# Editing a nanobody against bacterial thioredoxin

Target, bacterial thioredoxin: MKDVTDETFAAEVLQSEIPVVVDFWAPWCGPCRMVAPVLAELATQYEGRVKIVKVNSDENPGVVGDYGIVSIPTLNIYSGGELVKQVIGARPKAAYAQEIEALLSA

Starting nanobody, numbered sequentially rather than by an antibody scheme: EVQLVESGGGLVQPGRSLTLSCAASGFTFPIDAMGWYRQAPGKQRELVAAIYGGTTKYADSVKGRFTISRDNAKNSIYLQMNSLRPEDTALYYCAAASSGPFDVRLYWGQGTQVTVSS

Modelled complex:
């Protein structure tokens, strides 16, 4: 999964032609470590239809603040430059897949 | 009630030192990480220093001048700021991250002002 920063967020997420799932994480976050391999699998599964990226919340307080991130992991789902869904906390793979499928069928 | 209380800010001349303190209270779960962020007028908030486990991390702009430390017995962190420069002028925030069952919650203090000016 690609690392996105305060400086690249607009280009990689807001200006993307396909929906983008953004994983807010940090190296000290245990639940974030648990979901990382799940998100990597989903990134491969949905390649070309959904872009899955990650933002290190320690290093990127700008976007963390802009989107009111108060806990991690948090997945923000963007479509057409707009935040359309937020998934807070660690979830099973099936729960993340359900959100992606709902996004794609809309 | 979770609280992060910063102290130690003030007005100092360039080249001088300050020590910031942050006391954490009211946490019912372990604190995974603590750190200092700063925000200057018209700029984005940026990481200054973080401490988690045996790891310390610093912004490039403060390496060699600032030192973060932690007193686990007092649930406190400190930022020793040496050789202060006008560009270090900012509102300095204490931050903490504490585990929940399914996530890690992020907490911020109110900030303490540091002004470096002749």
């Amino acid at each position: 999964m690609k690392d996105v920063t305060d400086e690249t967020f607009a280009a990689e997420v807001l200006q993307s032609e396909i929906p983008v799932v953004v994983d807010f994480w940090a190296p000290w976050c245990g639940p974030c470590r648990m979901v990382a391999p799940v998100l990597a699998e989903l990134a491969t599964q949905y390649e070309g239809r959904v872009k899955i990226v990650k933002v290190n919340s320690d290093e990127n307080p700008g976007v963390v603040g802009d989107y009111g991130i108060v806990s991690i992991p948090t997945l923000n789902i963007y479509s057409g430059g707009e935040l359309v869904k937020q998934v807070i906390g660690a979830r099973p793979k099936a729960a993340y897949a359900q959100e992606i499928e709902a996004l794609l069928s809309a | 009630e979770v609280q992060l209380v910063e102290s130690g800010g003030g007005l100092v001349q360039p080249g001088r030192s300050l020590t910031l303190s942050c006391a954490a209270s009211g946490f019912t779960f372990p604190i995974d990480a603590m750190g200092w962020y700063r925000q200057a007028p018209g700029k984005q908030r940026e990481l200054v220093a973080a401490i988690y486990g045996g790891t310390t991390k610093y912004a490039d702009s403060v390496k060699g001048r600032f030192t973060i430390s932690r007193d686990n017995a007092k649930n406190s962190i400190y930022l020793q700021m040496n050789s202060l420069r006008p560009e270090d002028t900012a509102l300095y925030y204490c931050a903490a991250a504490s585990s929940g069952p399914f996530d890690v919650r992020l907490y911020w203090g109110q900030g303490t002002q540091v002004t470096v000016s002749s």

Every structure and binding outcome here is a computed prediction, not a measurement.

## Design 1

With isoleucine in place of Asp103 and leucine in place of Val104, both in its CDR3 loop, the binder is predicted to bind far worse. Originally, Asp103 hydrogen-bonds to target Ser71, while Val104 rests against target Trp28, Cys29 and Pro31 and shares a backbone hydrogen bond with Ile72. The edited binder cannot be placed reliably, and neither edit can be blamed alone.

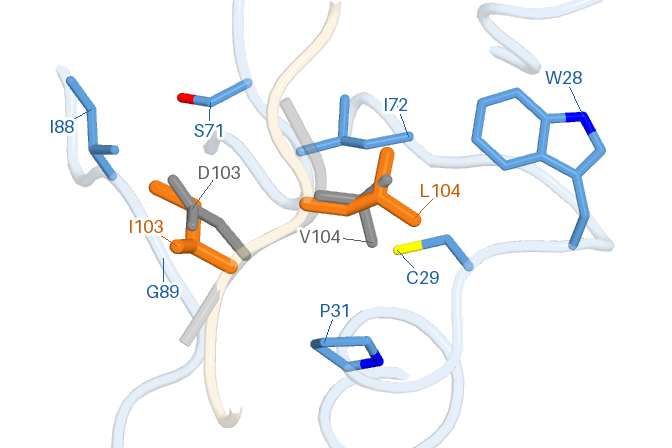
Isoleucine in place of Asp103 and leucine in place of Val104, old side chains gray and new orange, with target residues including Trp28, Pro31 and Ser71 in blue. Only one of the repeated predictions is pictured each time, with dashes for its possible hydrogen bonds; the discussion ignores those that don't recur across predictions.

## Design 2

Given glutamine in place of Leu106, the binder is expected to bind much less readily. This CDR3 leucine lies against target Trp28 and Val70 and hydrogen-bonds to Val70 backbone to backbone. No dependable complex emerges with glutamine, perhaps because a polar amide is a poor partner for those hydrophobic side chains.

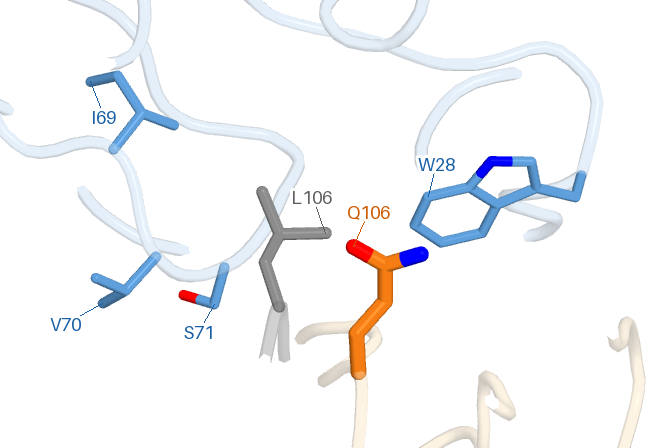
Glutamine in place of Leu106, with target Trp28, Ile69, Val70 and Ser71.

## Design 3

Alanine in place of Val104, together with proline in place of Arg105, greatly weakens predicted binding. In the running best, Val104 meets the target around Trp28 and Arg105 leans on target Ser71; after the edits, the binder's placement is uncertain. Alanine removes hydrophobic surface and proline may distort the CDR3 backbone, but their effects cannot be separated.

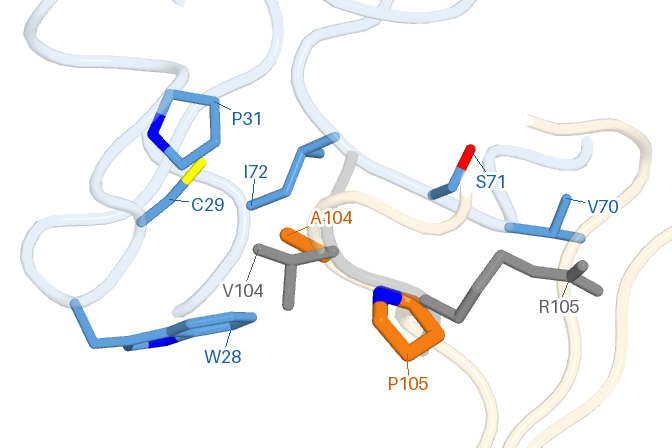
Alanine in place of Val104 and proline in place of Arg105, with target Trp28, Pro31 and Ser71.

## Design 4

Relative to the running best, a binder with tyrosine in place of Val104 is predicted to bind far worse. It finds no convincing position on the target. The space that valine fills beside target Trp28, Cys29 and Pro31 may be too small for an aromatic ring, especially with the backbone held close to target Ile72.

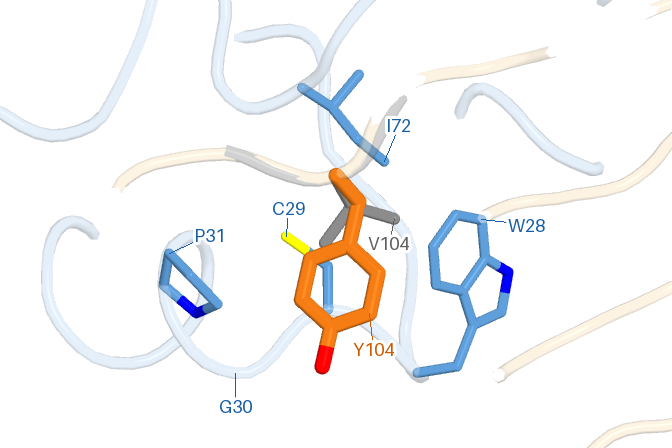
Tyrosine in place of Val104, with target Trp28, Cys29, Pro31 and Ile72.

## Design 5

For serine in place of Thr55 and glutamate in place of Asp103, the computed consequence is a loss in binding. Neither residue at CDR2 position 55 keeps steady contact with the target. The longer Glu103 still touches target Ser71 but loses the hydrogen bond. Elsewhere, binder Leu106 leaves target Trp28, and binder Lys57 settles against target Glu59. These shifts make the glutamate the likelier cause, though it is not tested alone.

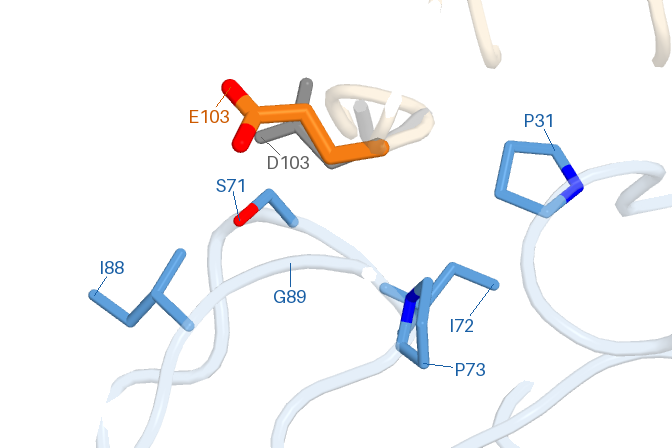
Glutamate in place of Asp103, with target Ser71, Pro73 and Gly89.

## Design 6

With phenylalanine in place of Arg105, the binder is expected to bind about the same. Both side chains lie against target Ser71, which suggests that this CDR3 contact does not depend on arginine's positive charge. The edit is not carried forward.

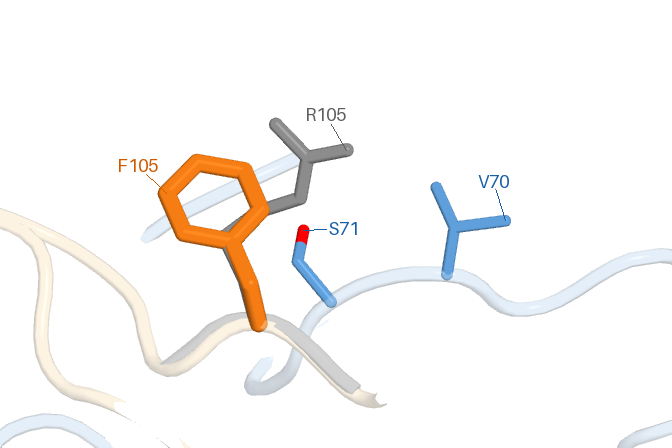
Phenylalanine in place of Arg105, with target Val70 and Ser71.

## Design 7

Carrying phenylalanine in place of Val104, the modelled binder engages the target much less readily. Valine's fit against target Trp28, Cys29 and Pro31 gives way to an unresolved complex. Since phenylalanine fares like tyrosine, the ring's bulk is a likelier problem than tyrosine's hydroxyl.

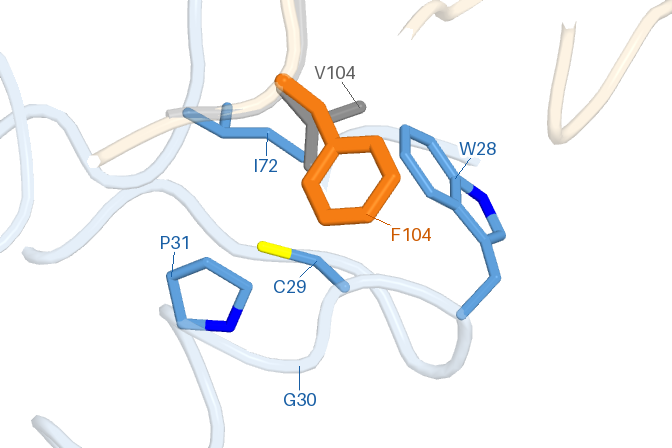
Phenylalanine in place of Val104, with target Trp28, Cys29, Pro31 and Ile72.

## Design 8

Asparagine in place of Lys57 weakens predicted binding. The CDR2 lysine only grazes target Glu59, whereas asparagine hydrogen-bonds to it, so the contacts alone do not explain the loss. One possibility is that lysine's positive charge attracts the glutamate even without close contact, an effect a neutral amide cannot match.

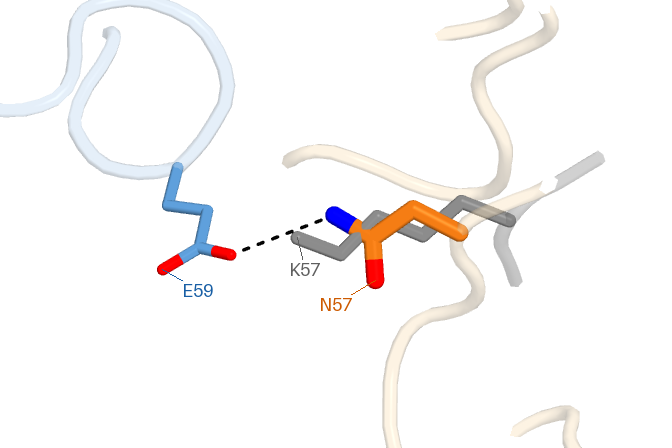
Asparagine in place of Lys57, with target Glu59.

## Design 9

Compared with the running best, asparagine in place of Asp103 gives worse predicted binding. The amide keeps the hydrogen bond to target Ser71 but no longer fits closely against it. That bond alone is apparently not enough at this position.

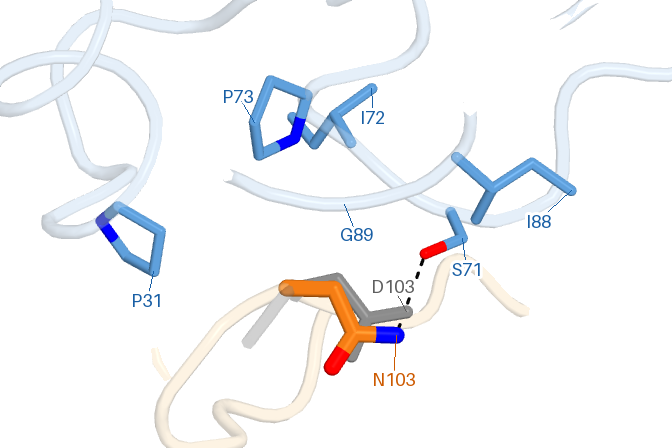
Asparagine in place of Asp103, with target Ser71, Pro73 and Gly89.

## Design 10

Leucine in place of Phe102 makes little difference to computed complex formation. Either CDR3 residue hydrogen-bonds to target Ala90 through backbone atoms on both sides, which probably explains why the side chain can change. The running best keeps phenylalanine.

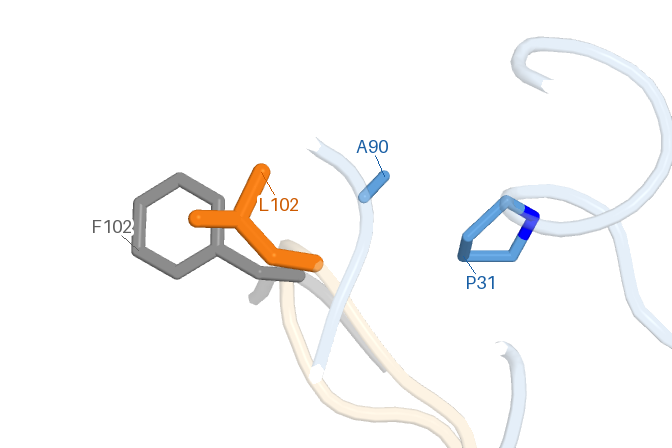
Leucine in place of Phe102, with target Pro31 and Ala90.

## Design 11

With phenylalanine in place of Asp103, the binder is predicted to bind worse. The ring still rests on target Ser71 but cannot supply aspartate's hydrogen bond. It picks up no new partner, so the loss seems to go uncompensated.

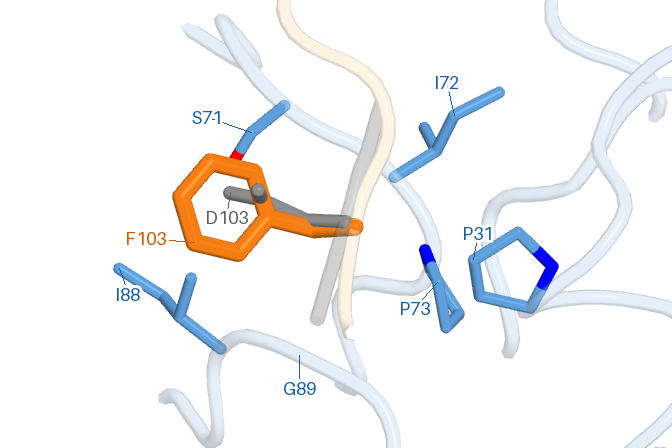
Phenylalanine in place of Asp103, with target Ser71, Pro73 and Gly89.

## Design 12

Given serine in place of Lys57, the binder is expected to bind far less readily. It can no longer be positioned with confidence, a larger effect than lysine's faint contact with target Glu59 would suggest. Serine and asparagine both remove a positive charge, which again points to electrostatic attraction.

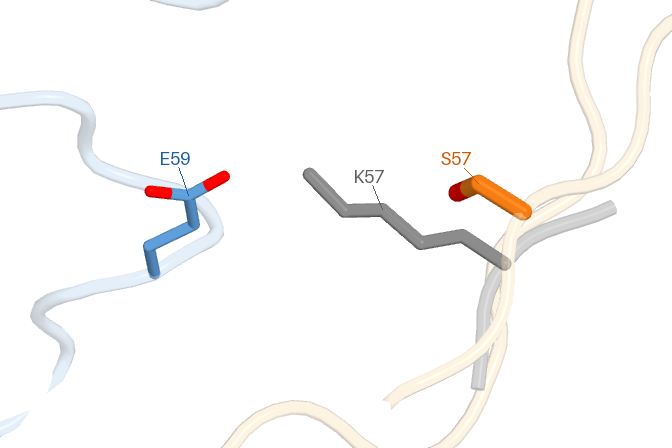
Serine in place of Lys57, with target Glu59.

## Design 13

Glycine in place of Ala97 strengthens predicted binding. Alanine, at the base of CDR3, presses on target Trp28, while glycine hardly reaches it. Meanwhile, binder Asp32 in CDR1 gains contact with the same tryptophan. Removing a methyl group may let the large indole ring settle more comfortably between the loops. This design becomes the running best.

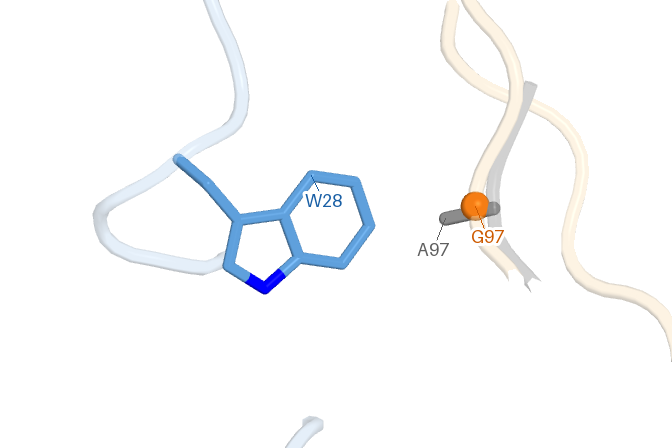
Glycine in place of Ala97, with target Trp28.

## Design 14

Relative to the running best, which now carries Gly97, leucine in place of Asp103 improves predicted binding. Leucine gives up the hydrogen bond to target Ser71 but stays against that residue and also reaches target Gly89. Phenylalanine, tried before Gly97 was present, makes no such added contact, so a branched aliphatic shape may suit this surface better than a flat ring. The edit is kept.

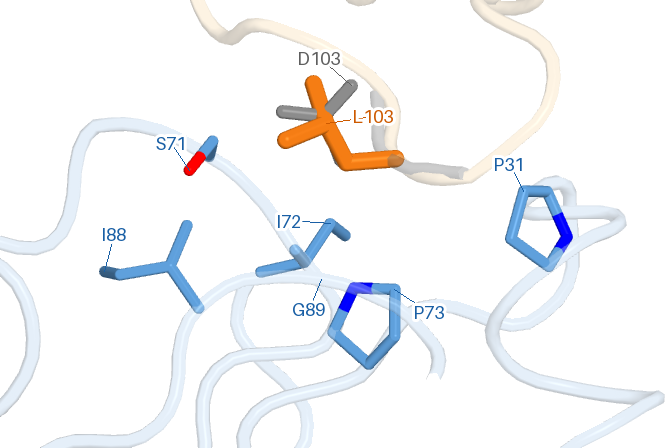
Leucine in place of Asp103, with target Ser71, Pro73 and Gly89.

## Design 15

For glycine in place of Phe29 and glutamate in place of Gly100, the computed result is a gain in binding. CDR1 position 29 has no lasting target contact before or after, and CDR3 position 100 loses its slight brush with target Pro31. The contacts do not explain the gain, and neither edit can be credited alone. Both join Gly97 and Leu103 in the running best.

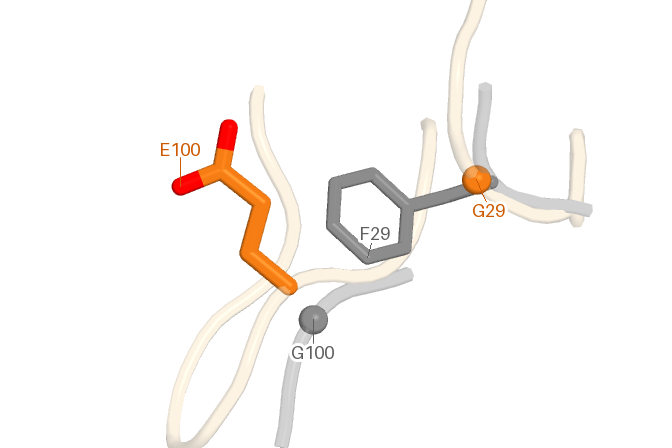
Glycine in place of Phe29 and glutamate in place of Gly100, with no target residue near enough to draw.

## Design 16

With isoleucine in place of Ala33, the binder is predicted to bind far worse. The larger CDR1 side chain still touches target Trp28, but binder Asp32 loses that ring, and the binder's framework residue Tyr37 loses its hydrogen bond to the backbone of target Asp58. The extra bulk plausibly pushes the target out of position.

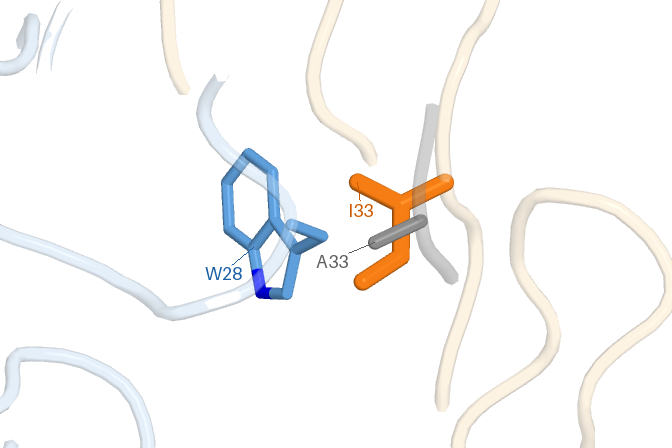
Isoleucine in place of Ala33, with target Trp28.

## Design 17

Carrying glutamate in place of Lys57, the modelled binder engages the target much less readily. In the running best, Lys57 now forms a salt bridge with target Glu59. Glutamate loses that pairing and only skims target Pro27. Reversing the charge likely turns attraction into repulsion, consistent with the losses from both neutral replacements.

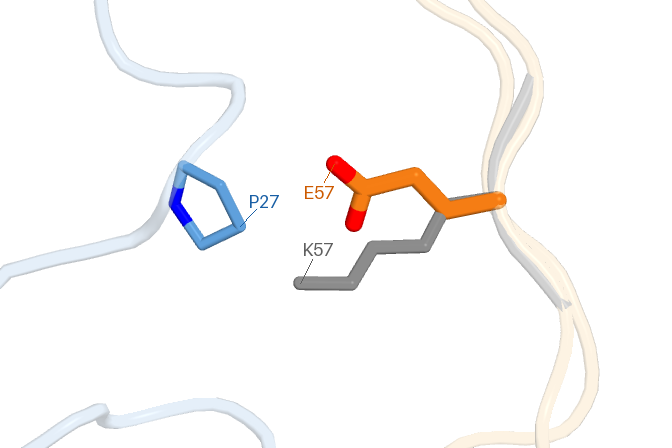
Glutamate in place of Lys57, with the old binder overlaid on the new pose and target Pro27 drawn.

## Design 18

Histidine in place of Val104 sharply weakens predicted binding. Valine in the running best nestles against target Trp28, Cys29 and Ile72. Histidine keeps the first two contacts and the backbone hydrogen bond to Ile72, but rests on target Pro31 instead of Ile72. That modest shift does not fully explain the drop, though it fits a site that accommodates rings poorly.

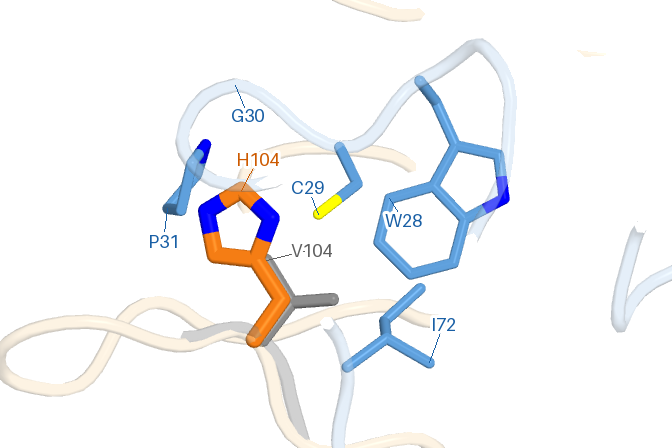
Histidine in place of Val104, with target Trp28, Cys29, Pro31 and Ile72.

## Design 19

Against the running best, leucine in place of Asp32 gives about the same predicted binding. Both CDR1 side chains lie against target Trp28, so the contact seems neither to need a charge nor to profit from more hydrophobic surface. Aspartate stays.

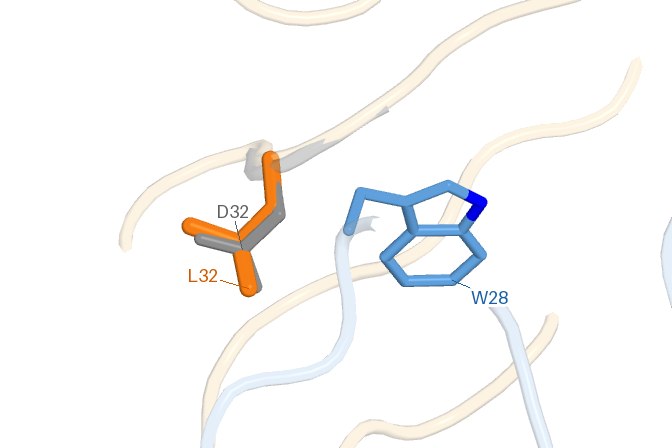
Leucine in place of Asp32, with target Trp28.

## The final design

The overall best is design 15, with glycine in place of Phe29, glycine in place of Ala97, glutamate in place of Gly100 and leucine in place of Asp103. It is predicted to bind far better than the start, and its interface is modelled with confidence.

Final sequence: EVQLVESGGGLVQPGRSLTLSCAASGFTGPIDAMGWYRQAPGKQRELVAAIYGGTTKYADSVKGRFTISRDNAKNSIYLQMNSLRPEDTALYYCAAGSSEPFLVRLYWGQGTQVTVSS

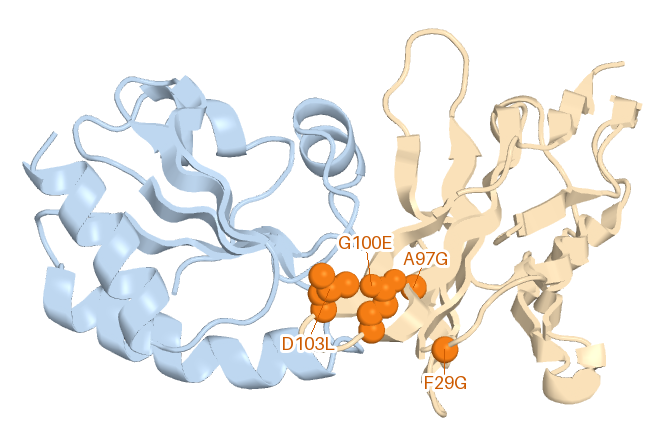
The final complex, with the target pale blue, the binder pale orange and side chains that differ from the start as orange spheres.

## What this target wants from a binder

The predictions favor a binder that surrounds target Trp28 without crowding it. Binder positions 32, 33, 52, 104 and 106 all touch that residue. Small residues do best at 33 and nearby 97: alanine over isoleucine at the first, glycine over alanine at the second.

In CDR3, binder positions 102, 104 and 106 make backbone hydrogen bonds to target Ala90, Ile72 and Val70, respectively. The favored side chains are a compact valine at 104, a hydrophobic leucine at 106, and a leucine at 103 that spans target Ser71 and Gly89. In CDR2, the predictions favor a positive lysine at 57, opposite target Glu59. Binder Tyr37 contacts target Asp58 and Pro61, and binder Arg45 also meets Pro61, but like Tyr52 they remain untested.

The predictions argue against rings at binder position 104, a polar amide at 106, added bulk at 33, and neutral or acidic residues at 57. Positions 32, 102 and 105 appear more forgiving, each accepting the one alternative tried.